Student: What is the target, and what do we start from?

Tutor: It is a DUF4280 domain-containing protein from bacteria; DUF marks a domain of unknown function. The binder is an antibody Fv, with a heavy chain (HC) and a light chain (LC).

Student: Here are the sequences, with residues numbered sequentially along each chain.
Target: MKPLLIQGTMLKCSFGSAPAPLMVLPDKKVNSMLPVAVSADHVPFLNILPFGMCSNPANPMVMAATAAAMGALTPVPCIPCTAEAWSGACGKVKVKGKPALNLDARLNCLYGGSIQAAAPMQPTVLL
Starting binder: VH: QVQLVESGAEVKKPGSSVKVSCKASGGSIDDDFVSWVRQAPGQGPEWMGGIVPNSDVTKYAPKFQGRVTITADDFAGTVYMELSSLRSEDTAMYYCAKTEGIDPQKGMDVWGKGTTVTVSS VL: QSVLTQPPSVSAAPGQKVTISCSGSSSNIGFDKVSWYQQLPGTAPKLLIYDNNKRPSGIPDRFSGSKSGTSATLGITGLQTGDEADYYCGTLQLLDGIEYVFGGGTKLTVL

Backbone model:
Amino acid sequence: MKPLLIQGTMLKCSFGSAPAPLMVLPDKKVNSMLPVAVSADHVPFLNILPFGMCSNPANPMVMAATAAAMGALTPVPCIPCTAEAWSGACGKVKVKGKPALNLDARLNCLYGGSIQAAAPMQPTVLL
Amino acid sequence: QVQLVESGAEVKKPGSSVKVSCKASGGSIDDDFVSWVRQAPGQGPEWMGGIVPNSDVTKYAPKFQGRVTITADDFAGTVYMELSSLRSEDTAMYYCAKTEGIDPQKGMDVWGKGTTVTVSS
Amino acid sequence: QSVLTQPPSVSAAPGQKVTISCSGSSSNIGFDKVSWYQQLPGTAPKLLIYDNNKRPSGIPDRFSGSKSGTSATLGITGLQTGDEADYYCGTLQLLDGIEYVFGGGTKLTVL
Repeated sequence: MKPLLIQGTMLKCSFGSAPAPLMVLPDKKVNSMLPVAVSADHVPFLNILPFGMCSNPANPMVMAATAAAMGALTPVPCIPCTAEAWSGACGKVKVKGKPALNLDARLNCLYGGSIQAAAPMQPTVLL
Repeated sequence: QVQLVESGAEVKKPGSSVKVSCKASGGSIDDDFVSWVRQAPGQGPEWMGGIVPNSDVTKYAPKFQGRVTITADDFAGTVYMELSSLRSEDTAMYYCAKTEGIDPQKGMDVWGKGTTVTVSS
Repeated sequence: QSVLTQPPSVSAAPGQKVTISCSGSSSNIGFDKVSWYQQLPGTAPKLLIYDNNKRPSGIPDRFSGSKSGTSATLGITGLQTGDEADYYCGTLQLLDGIEYVFGGGTKLTVL
């Protein structure tokens, strides 16, 4: 059984310059300090924070910035376009009727990045 | 079926504040994204911000950042919107609306009937 | 000035078909799922379409939605006089944060 993802689990994006913490919204009805993440915890800027700069040449904003720099690859600030829920090894464990996430969970950004848990856990840089 | 009802119409002077309530009945809004949307006469709707009541997480439209505060009452099933430094341009119908769940991209499936705020000297 | 651009008005006769366009950018329609709202005179907006092309319970199948690239389209067939309303597209916009944006609206007249 692989470890579950919790509030503050560091995530990485395949084209991101920096990791970012997974944000699991607190639940006033449950007195939990580190709530477990579920497949619905994918909402841009609520659950998924920017991964520094995006370097994907296929990202339209990177393409535009690179063209303006006369072909020099030019990263742009990350916008985590995570419109769909987490996939990949939703465990048999559920929280509020939603599958809990473990280290096998994967999340796609529409700008081409693949997002997953980074290891080990690191101190969070808050926005 | 969840229903949303805003507090009654208000007339305010420029420079003052208004606080509008939105009460839910027929179900819980605690785990939904609850938004405030206004509509000036003859204009389209304009999103002001929203809250997930069970977590107190808020998001505000950049245009209203610094003037609007959205809060939730844990026990009364009520969300509040306070708009400060009122001006005549703030005269509008104010709606509360919610999505199903915390993700605002799901569309606002329940709307209150709205309440009028009039700002005049 | 709306981030999402809609034609100001459209019209057609009862029984005909209309489409209403909504043009945006990669920051909103190009990334996200589009909703459509109907606002009958003197009433609050009502959700017609969510997730680009899905109808809430109670919305007839003569209302349809689609999205391609940075544009979305609402289709209405079998027009009825009761369809006279303002129609708004709505979606998330992601720039330096999250906000919800509406189109400027389209007034549908059934002649």

Student: What does the target's site look like?

Tutor: It is mostly loops, and its character is mixed. Lysines K28, K29 and K96 give positive charge, while D27, D41 and E84 give negative charge. Between them lie greasy residues such as L25, V43, F45, L46, I79 and C81. The starting HC sets acids against the lysines, and LC K33 pairs with target E84. Keep in mind that the structures and every effect on binding here come from a prediction model scoring its own modelled interfaces, not from experiments.

Student: First replacement: LC D32G, in CDR-L1. D32 has no steady target contact. Does D32G weaken the interaction between the binder and the target?

Tutor: No, the interaction is predicted to tighten, and this variant becomes the current lead. G32 touches nothing steadily either. Elsewhere, HC V52 now packs against target L25, though HC D31 sits near the like-charged target D27. The contacts don't clearly explain the gain.

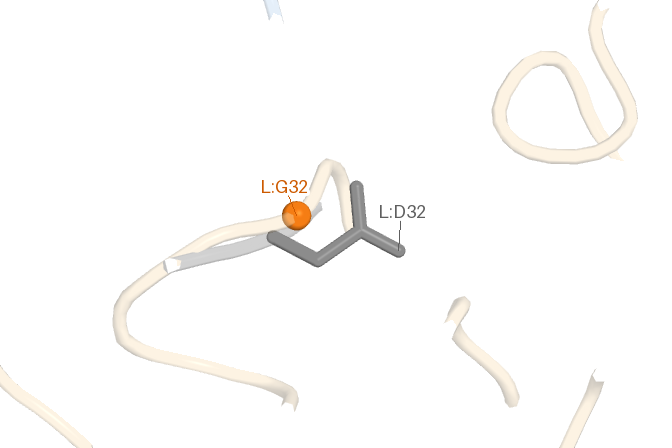
LC D32G, with the old side chain in gray and the new residue in orange; target residues would be blue, but none is close enough to be drawn. Here and below, any dashes link polar atoms that lie close in one sampled model; the text goes by what most predictions agree on, which may be fewer bonds.

Student: Next, HC V52A+D56S, both in CDR-H2. V52 packs on target L25; D56 packs on target K28 and forms a salt bridge with it. Statement: V52A+D56S would impair recognition of the target. True?

Tutor: True, recognition is predicted to be badly impaired, so the current lead stays. A52 hardly reaches L25, and S56 keeps only a hydrogen bond to K28. HC F33 and I102 also lose packing on L46 and V43. Less greasy surface and a lost charge pair probably both hurt, but the two replacements can't be separated.

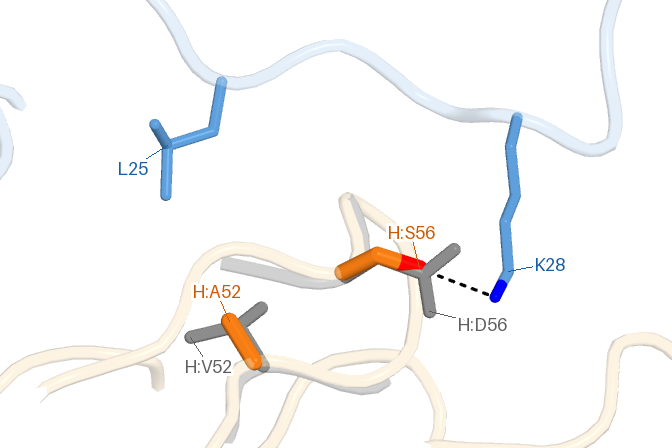
HC V52A and D56S beside target L25 and K28.

Student: What about HC D56E+LC L95Q? D56 has that salt bridge with target K28, and L95, in CDR-L3, only grazes target F45 and I79. If D56E+L95Q went into the binder, would the complex with the target be more or less stable?

Tutor: About equally stable, by prediction; the current lead is kept. E56 still packs on K28 and pairs with it, and Q95 grazes the same two residues. Glutamate carries the same charge as aspartate, which likely explains why little changes.

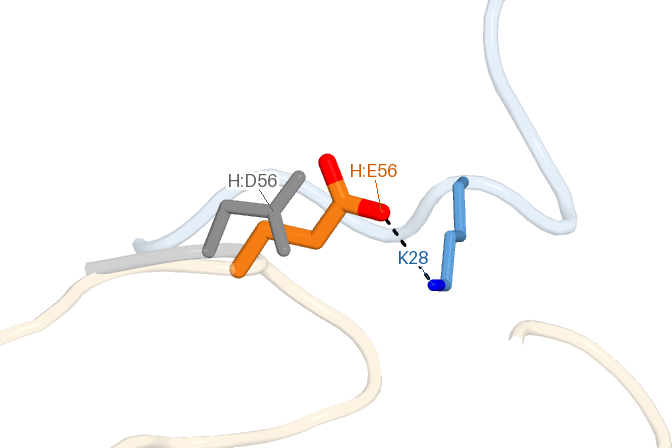
HC D56E beside target K28.

Student: Now LC K33H alone, in CDR-L1. K33 forms a salt bridge with target E84. Does K33H compromise recognition of the target?

Tutor: Yes, recognition is predicted to be severely compromised, and the current lead stands. H33 packs on target I79 instead, and the whole binder settles in a different pose. Losing the lysine's full positive charge opposite E84 is a plausible cause.

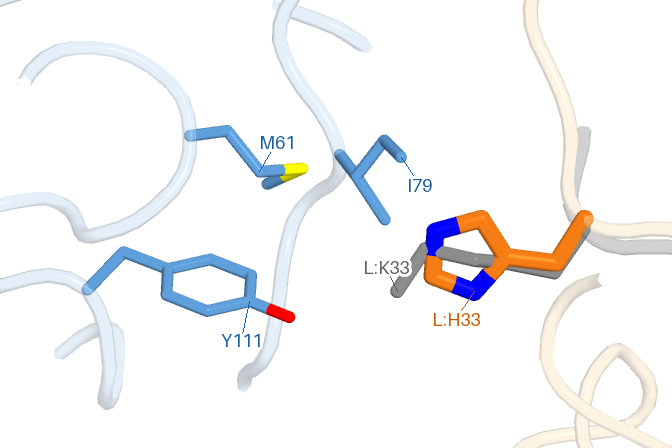
LC K33H near target M61, I79 and Y111, with the old binder laid onto the new pose.

Student: HC K59Y+D103R next. K59, in CDR-H2, uses its side chain to hydrogen-bond the backbone of target F45, and packs on L46. D103, in CDR-H3, hydrogen-bonds target H42 and packs on V43. Answer with up, down, or flat: how does the K59Y+D103R variant affect binding?

Tutor: Down, and steeply, in the model's estimate. The current lead is unchanged. The predicted pose is too uncertain to read new contacts from. Replacing an acid with a base at 103 may disturb the fit near H42, but K59Y could be equally to blame.

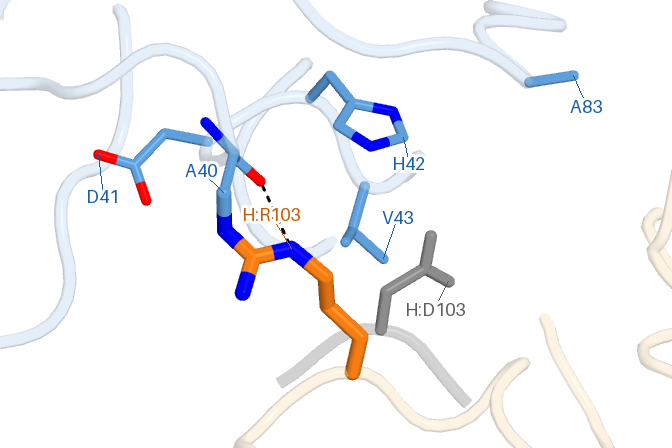
HC D103R near target A40, D41, H42, V43 and A83.

Student: Then HC V52F+S55E, in CDR-H2. V52 packs on target L25, and S55 on L25 and P26. Does V52F+S55E weaken the interaction?

Tutor: Yes, the model expects it to weaken greatly, so the current lead remains. Again, no trustworthy pose emerges. A large ring and a charged side chain are probably poor company for a small nonpolar patch, though which matters more is unknown.

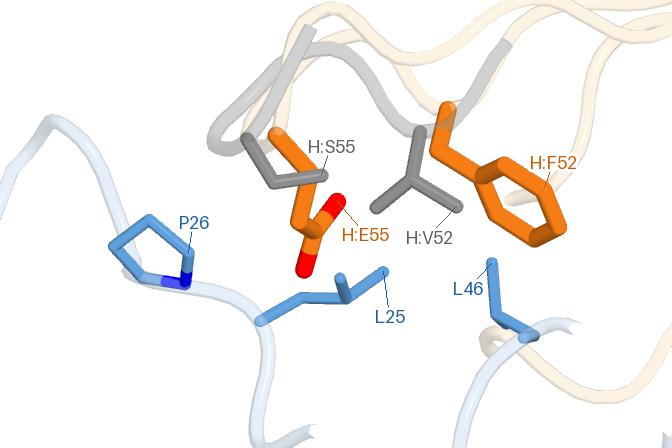
HC V52F and S55E near target L25, P26 and L46.

Student: Consider HC I102E+LC G30Y. I102, in CDR-H3, packs on target L25 and V43; G30, in CDR-L1, only brushes L110. Statement: I102E+G30Y would impair recognition of the target. True?

Tutor: True, recognition is predicted to be impaired, and the current lead holds. E102 gives up the greasy packing and lies near target D41, another negative charge. Y30 finds no steady contact, while LC K33 gains packing on A83. Repulsion at D41 is the likeliest reason, though the replacements came together.

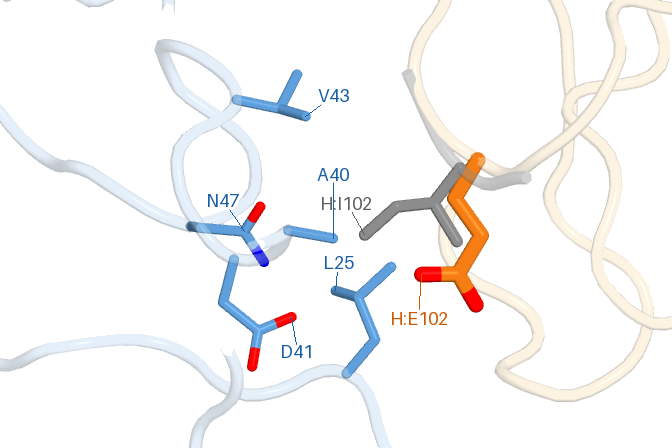
HC I102E near target L25, A40, D41, V43 and N47.

Student: HC D30L+LC K33N? D30, in CDR-H1, has a salt bridge with target K29, and K33 has one with E84. If D30L+K33N went into the binder, would the complex be more or less stable?

Tutor: Much less stable, by prediction; the current lead stays. The modelled pose can't be relied on, so new contacts are unknown. Both replacements remove a charge that had a partner, which probably accounts for the loss, but their shares can't be split.

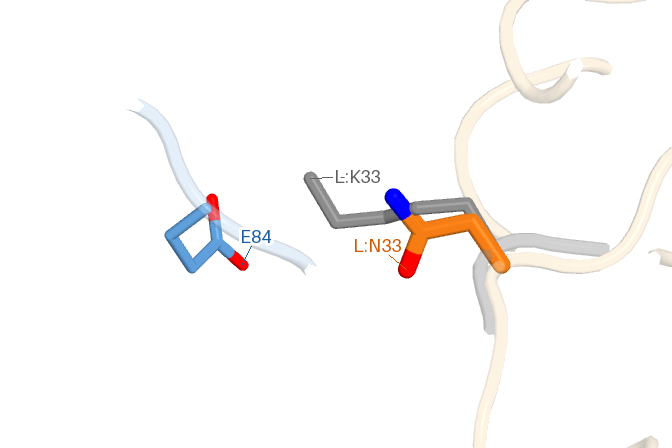
LC K33N near target E84, with the variant laid onto the earlier design's pose.

Student: LC F31L+G97Q: F31, in CDR-L1, packs on target P44, C81 and A83, and G97, in CDR-L3, barely meets F45. Does F31L+G97Q compromise recognition of the target?

Tutor: No, recognition is predicted to be essentially unaffected, and the current lead is retained. L31 packs on C81 and Y111, and Q97 now packs on F45. One greasy side chain stands in for another at 31, which may be why the balance holds.

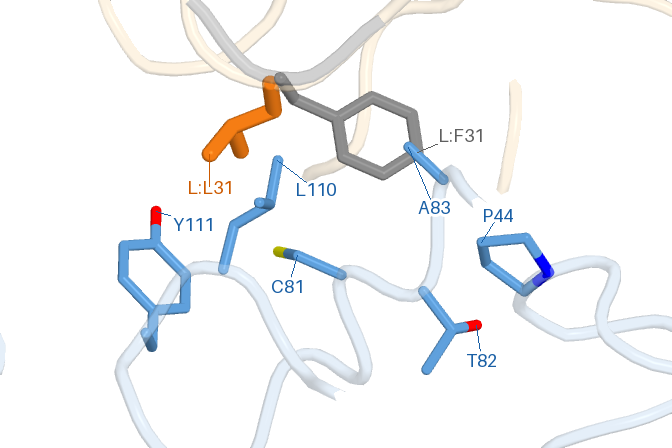
LC F31L near target P44, C81, T82, A83, L110 and Y111.

Student: Position 31 again, with 33: LC F31R+K33H. F31 has the packing just described, and K33 its salt bridge with target E84. Up, down, or flat: how does the F31R+K33H variant affect binding?

Tutor: Up, according to the model, and it becomes the current lead. R31 packs on I79, C81 and Y111 and hydrogen-bonds Y111. H33 packs on A83 and hydrogen-bonds E84. Some packing by HC V57 and LC L94 disappears. The new polar contacts plausibly pay for that. Since K33H alone fares far worse, H33 seems to depend on its neighbor; F31R alone is untested.

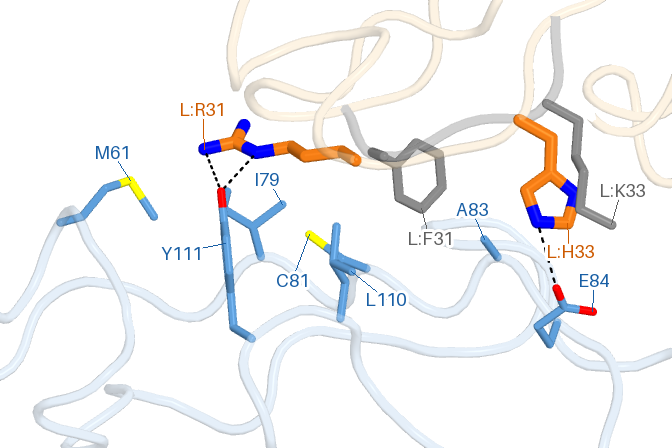
LC F31R and K33H near target M61, I79, C81, A83, E84, L110 and Y111.

Student: From there, HC D103Y+LC R31M. D103 packs on target V43; R31 has the contacts you just gave. Does D103Y+R31M weaken the interaction?

Tutor: Yes, a large weakening is predicted, and the current lead stays. Y103 packs on H42, V43, P44 and A83, more than D103 did. M31 keeps C81 and Y111 but loses I79 and the hydrogen bond. HC Q105 and LC H33 stop packing on A83, while LC L94 gains C81. The lost polar link may contribute, but the contacts don't account for so large a drop.

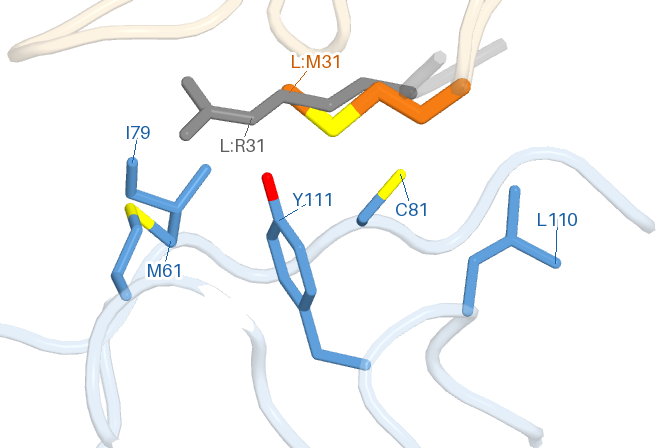
LC R31M near target M61, I79, C81, L110 and Y111.

Student: HC N54V+LC D96G? N54, in CDR-H2, hydrogen-bonds and packs on target D27, and its backbone bonds to K28's backbone. D96, in CDR-L3, only skims F45. Statement: N54V+D96G would impair recognition. True?

Tutor: True, the model predicts impairment, so the current lead remains. V54 keeps the packing and the backbone bond but not the hydrogen bond to D27, which valine's nonpolar side chain can't make. G96 merely skims F45 and I79. HC V57 and LC L94 gain packing on L25 and C81, yet R31 loses I79 and its Y111 hydrogen bond, and H33 loses A83. The missing D27 bond is a likely factor, not an isolated one.

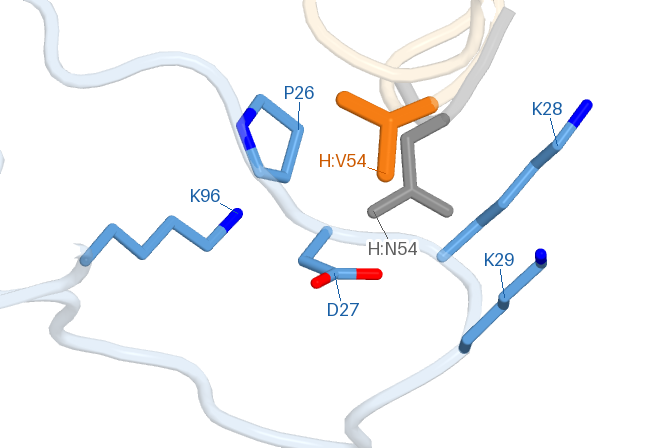
HC N54V near target P26, D27, K28, K29 and K96.

Student: And HC N54G+LC R31L, given those same contacts for N54 and R31? Would the complex be more or less stable?

Tutor: Less stable, by prediction; the current lead is kept. G54 retains only the backbone bond to K28, and L31 packs on C81 and Y111 without the hydrogen bond. H33 loses A83, V57 gains L25, and HC D31 is no longer near D27. Losing polar side chains at both positions probably costs binding, in unknown proportion.

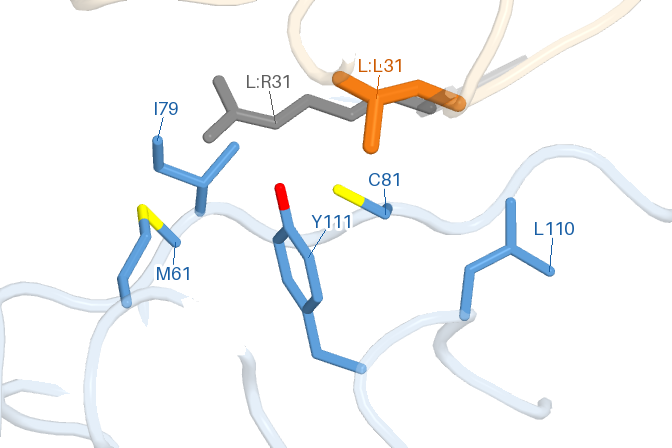
LC R31L near target M61, I79, C81, L110 and Y111.

Student: HC V57F, alone, in CDR-H2. V57 just grazes target L25 and L46. Does V57F compromise recognition of the target?

Tutor: Yes, recognition is predicted to be compromised, and the current lead stands. F57 actually packs on both L25 and L46, so the contacts don't explain the loss. The larger ring may fit poorly there.

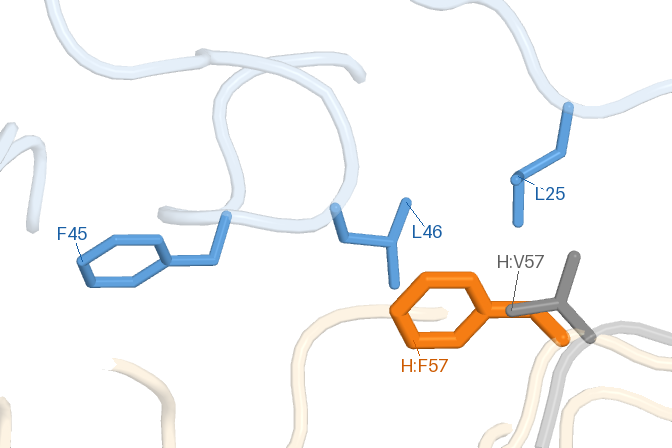
HC V57F near target L25, F45 and L46.

Student: HC I102Y+LC I98L. I102 packs on target L25 and V43, and I98, in CDR-L3, on F45 and L46. Up, down, or flat for binding?

Tutor: Up, in the model's ranking, and this variant takes over as the current lead. Y102 packs on L25, A40, D41 and L46 and hydrogen-bonds D41. L98 only skims V43, P44 and F45, while HC V57 regains L25. Tyrosine, both aromatic and polar, likely suits this mixed spot, though I98L isn't tested separately.

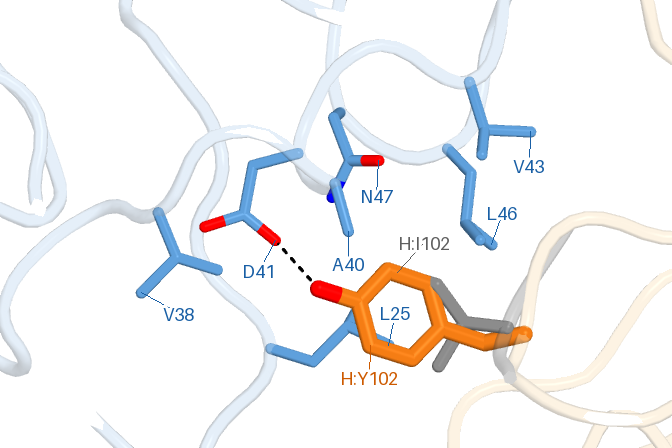
HC I102Y near target L25, V38, A40, D41, V43, L46 and N47.

Student: So which design finishes best?

Tutor: That one. It carries HC I102Y and LC F31R, D32G, K33H and I98L, and is predicted to bind far better than the start. Whether it really binds is unknown.
Final binder: VH: QVQLVESGAEVKKPGSSVKVSCKASGGSIDDDFVSWVRQAPGQGPEWMGGIVPNSDVTKYAPKFQGRVTITADDFAGTVYMELSSLRSEDTAMYYCAKTEGYDPQKGMDVWGKGTTVTVSS VL: QSVLTQPPSVSAAPGQKVTISCSGSSSNIGRGHVSWYQQLPGTAPKLLIYDNNKRPSGIPDRFSGSKSGTSATLGITGLQTGDEADYYCGTLQLLDGLEYVFGGGTKLTVL

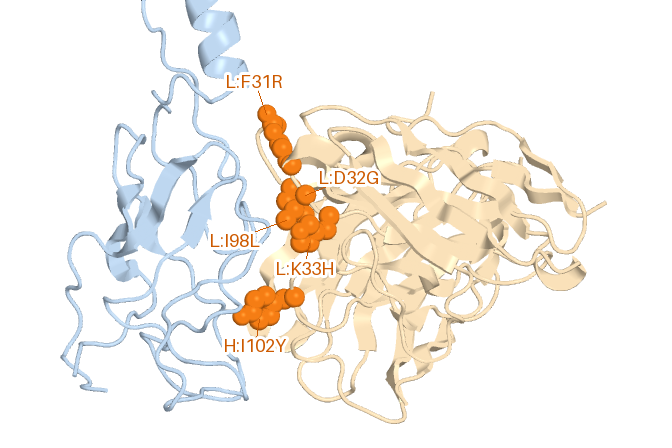
The whole final complex, with the target in pale blue, the binder in pale orange, and the side chains that differ from the start as orange spheres.

Student: What does this target want from a binder?

Tutor: The predictions favor acids on HC facing the lysines: D30 to K29, D31 to K96, D56 and D74 to K28. At 56, glutamate serves about as well as aspartate. At HC 54, they favor asparagine, which bonds D27; valine and glycine both come with losses, though always alongside another replacement. Around L25, they favor modest side chains at HC 52, 55 and 57; only V57F is tested alone. At HC 102, tyrosine looks best and glutamate, near D41, looks poor, each judged in a pair. Keeping HC K59 and D103 seems prudent, since every variant that changes them falls sharply, always in company.

Student: And the light chain?

Tutor: Position 33 needs a partner for E84: lysine, or histidine when arginine sits at 31. With H33 present, arginine at 31 is favored over methionine or leucine, again with doubt from the paired replacements. Above all, avoid stranding a charge or placing an acid beside D41, and don't assume that more contact means better binding: V57F and D103Y+R31M both suggest otherwise.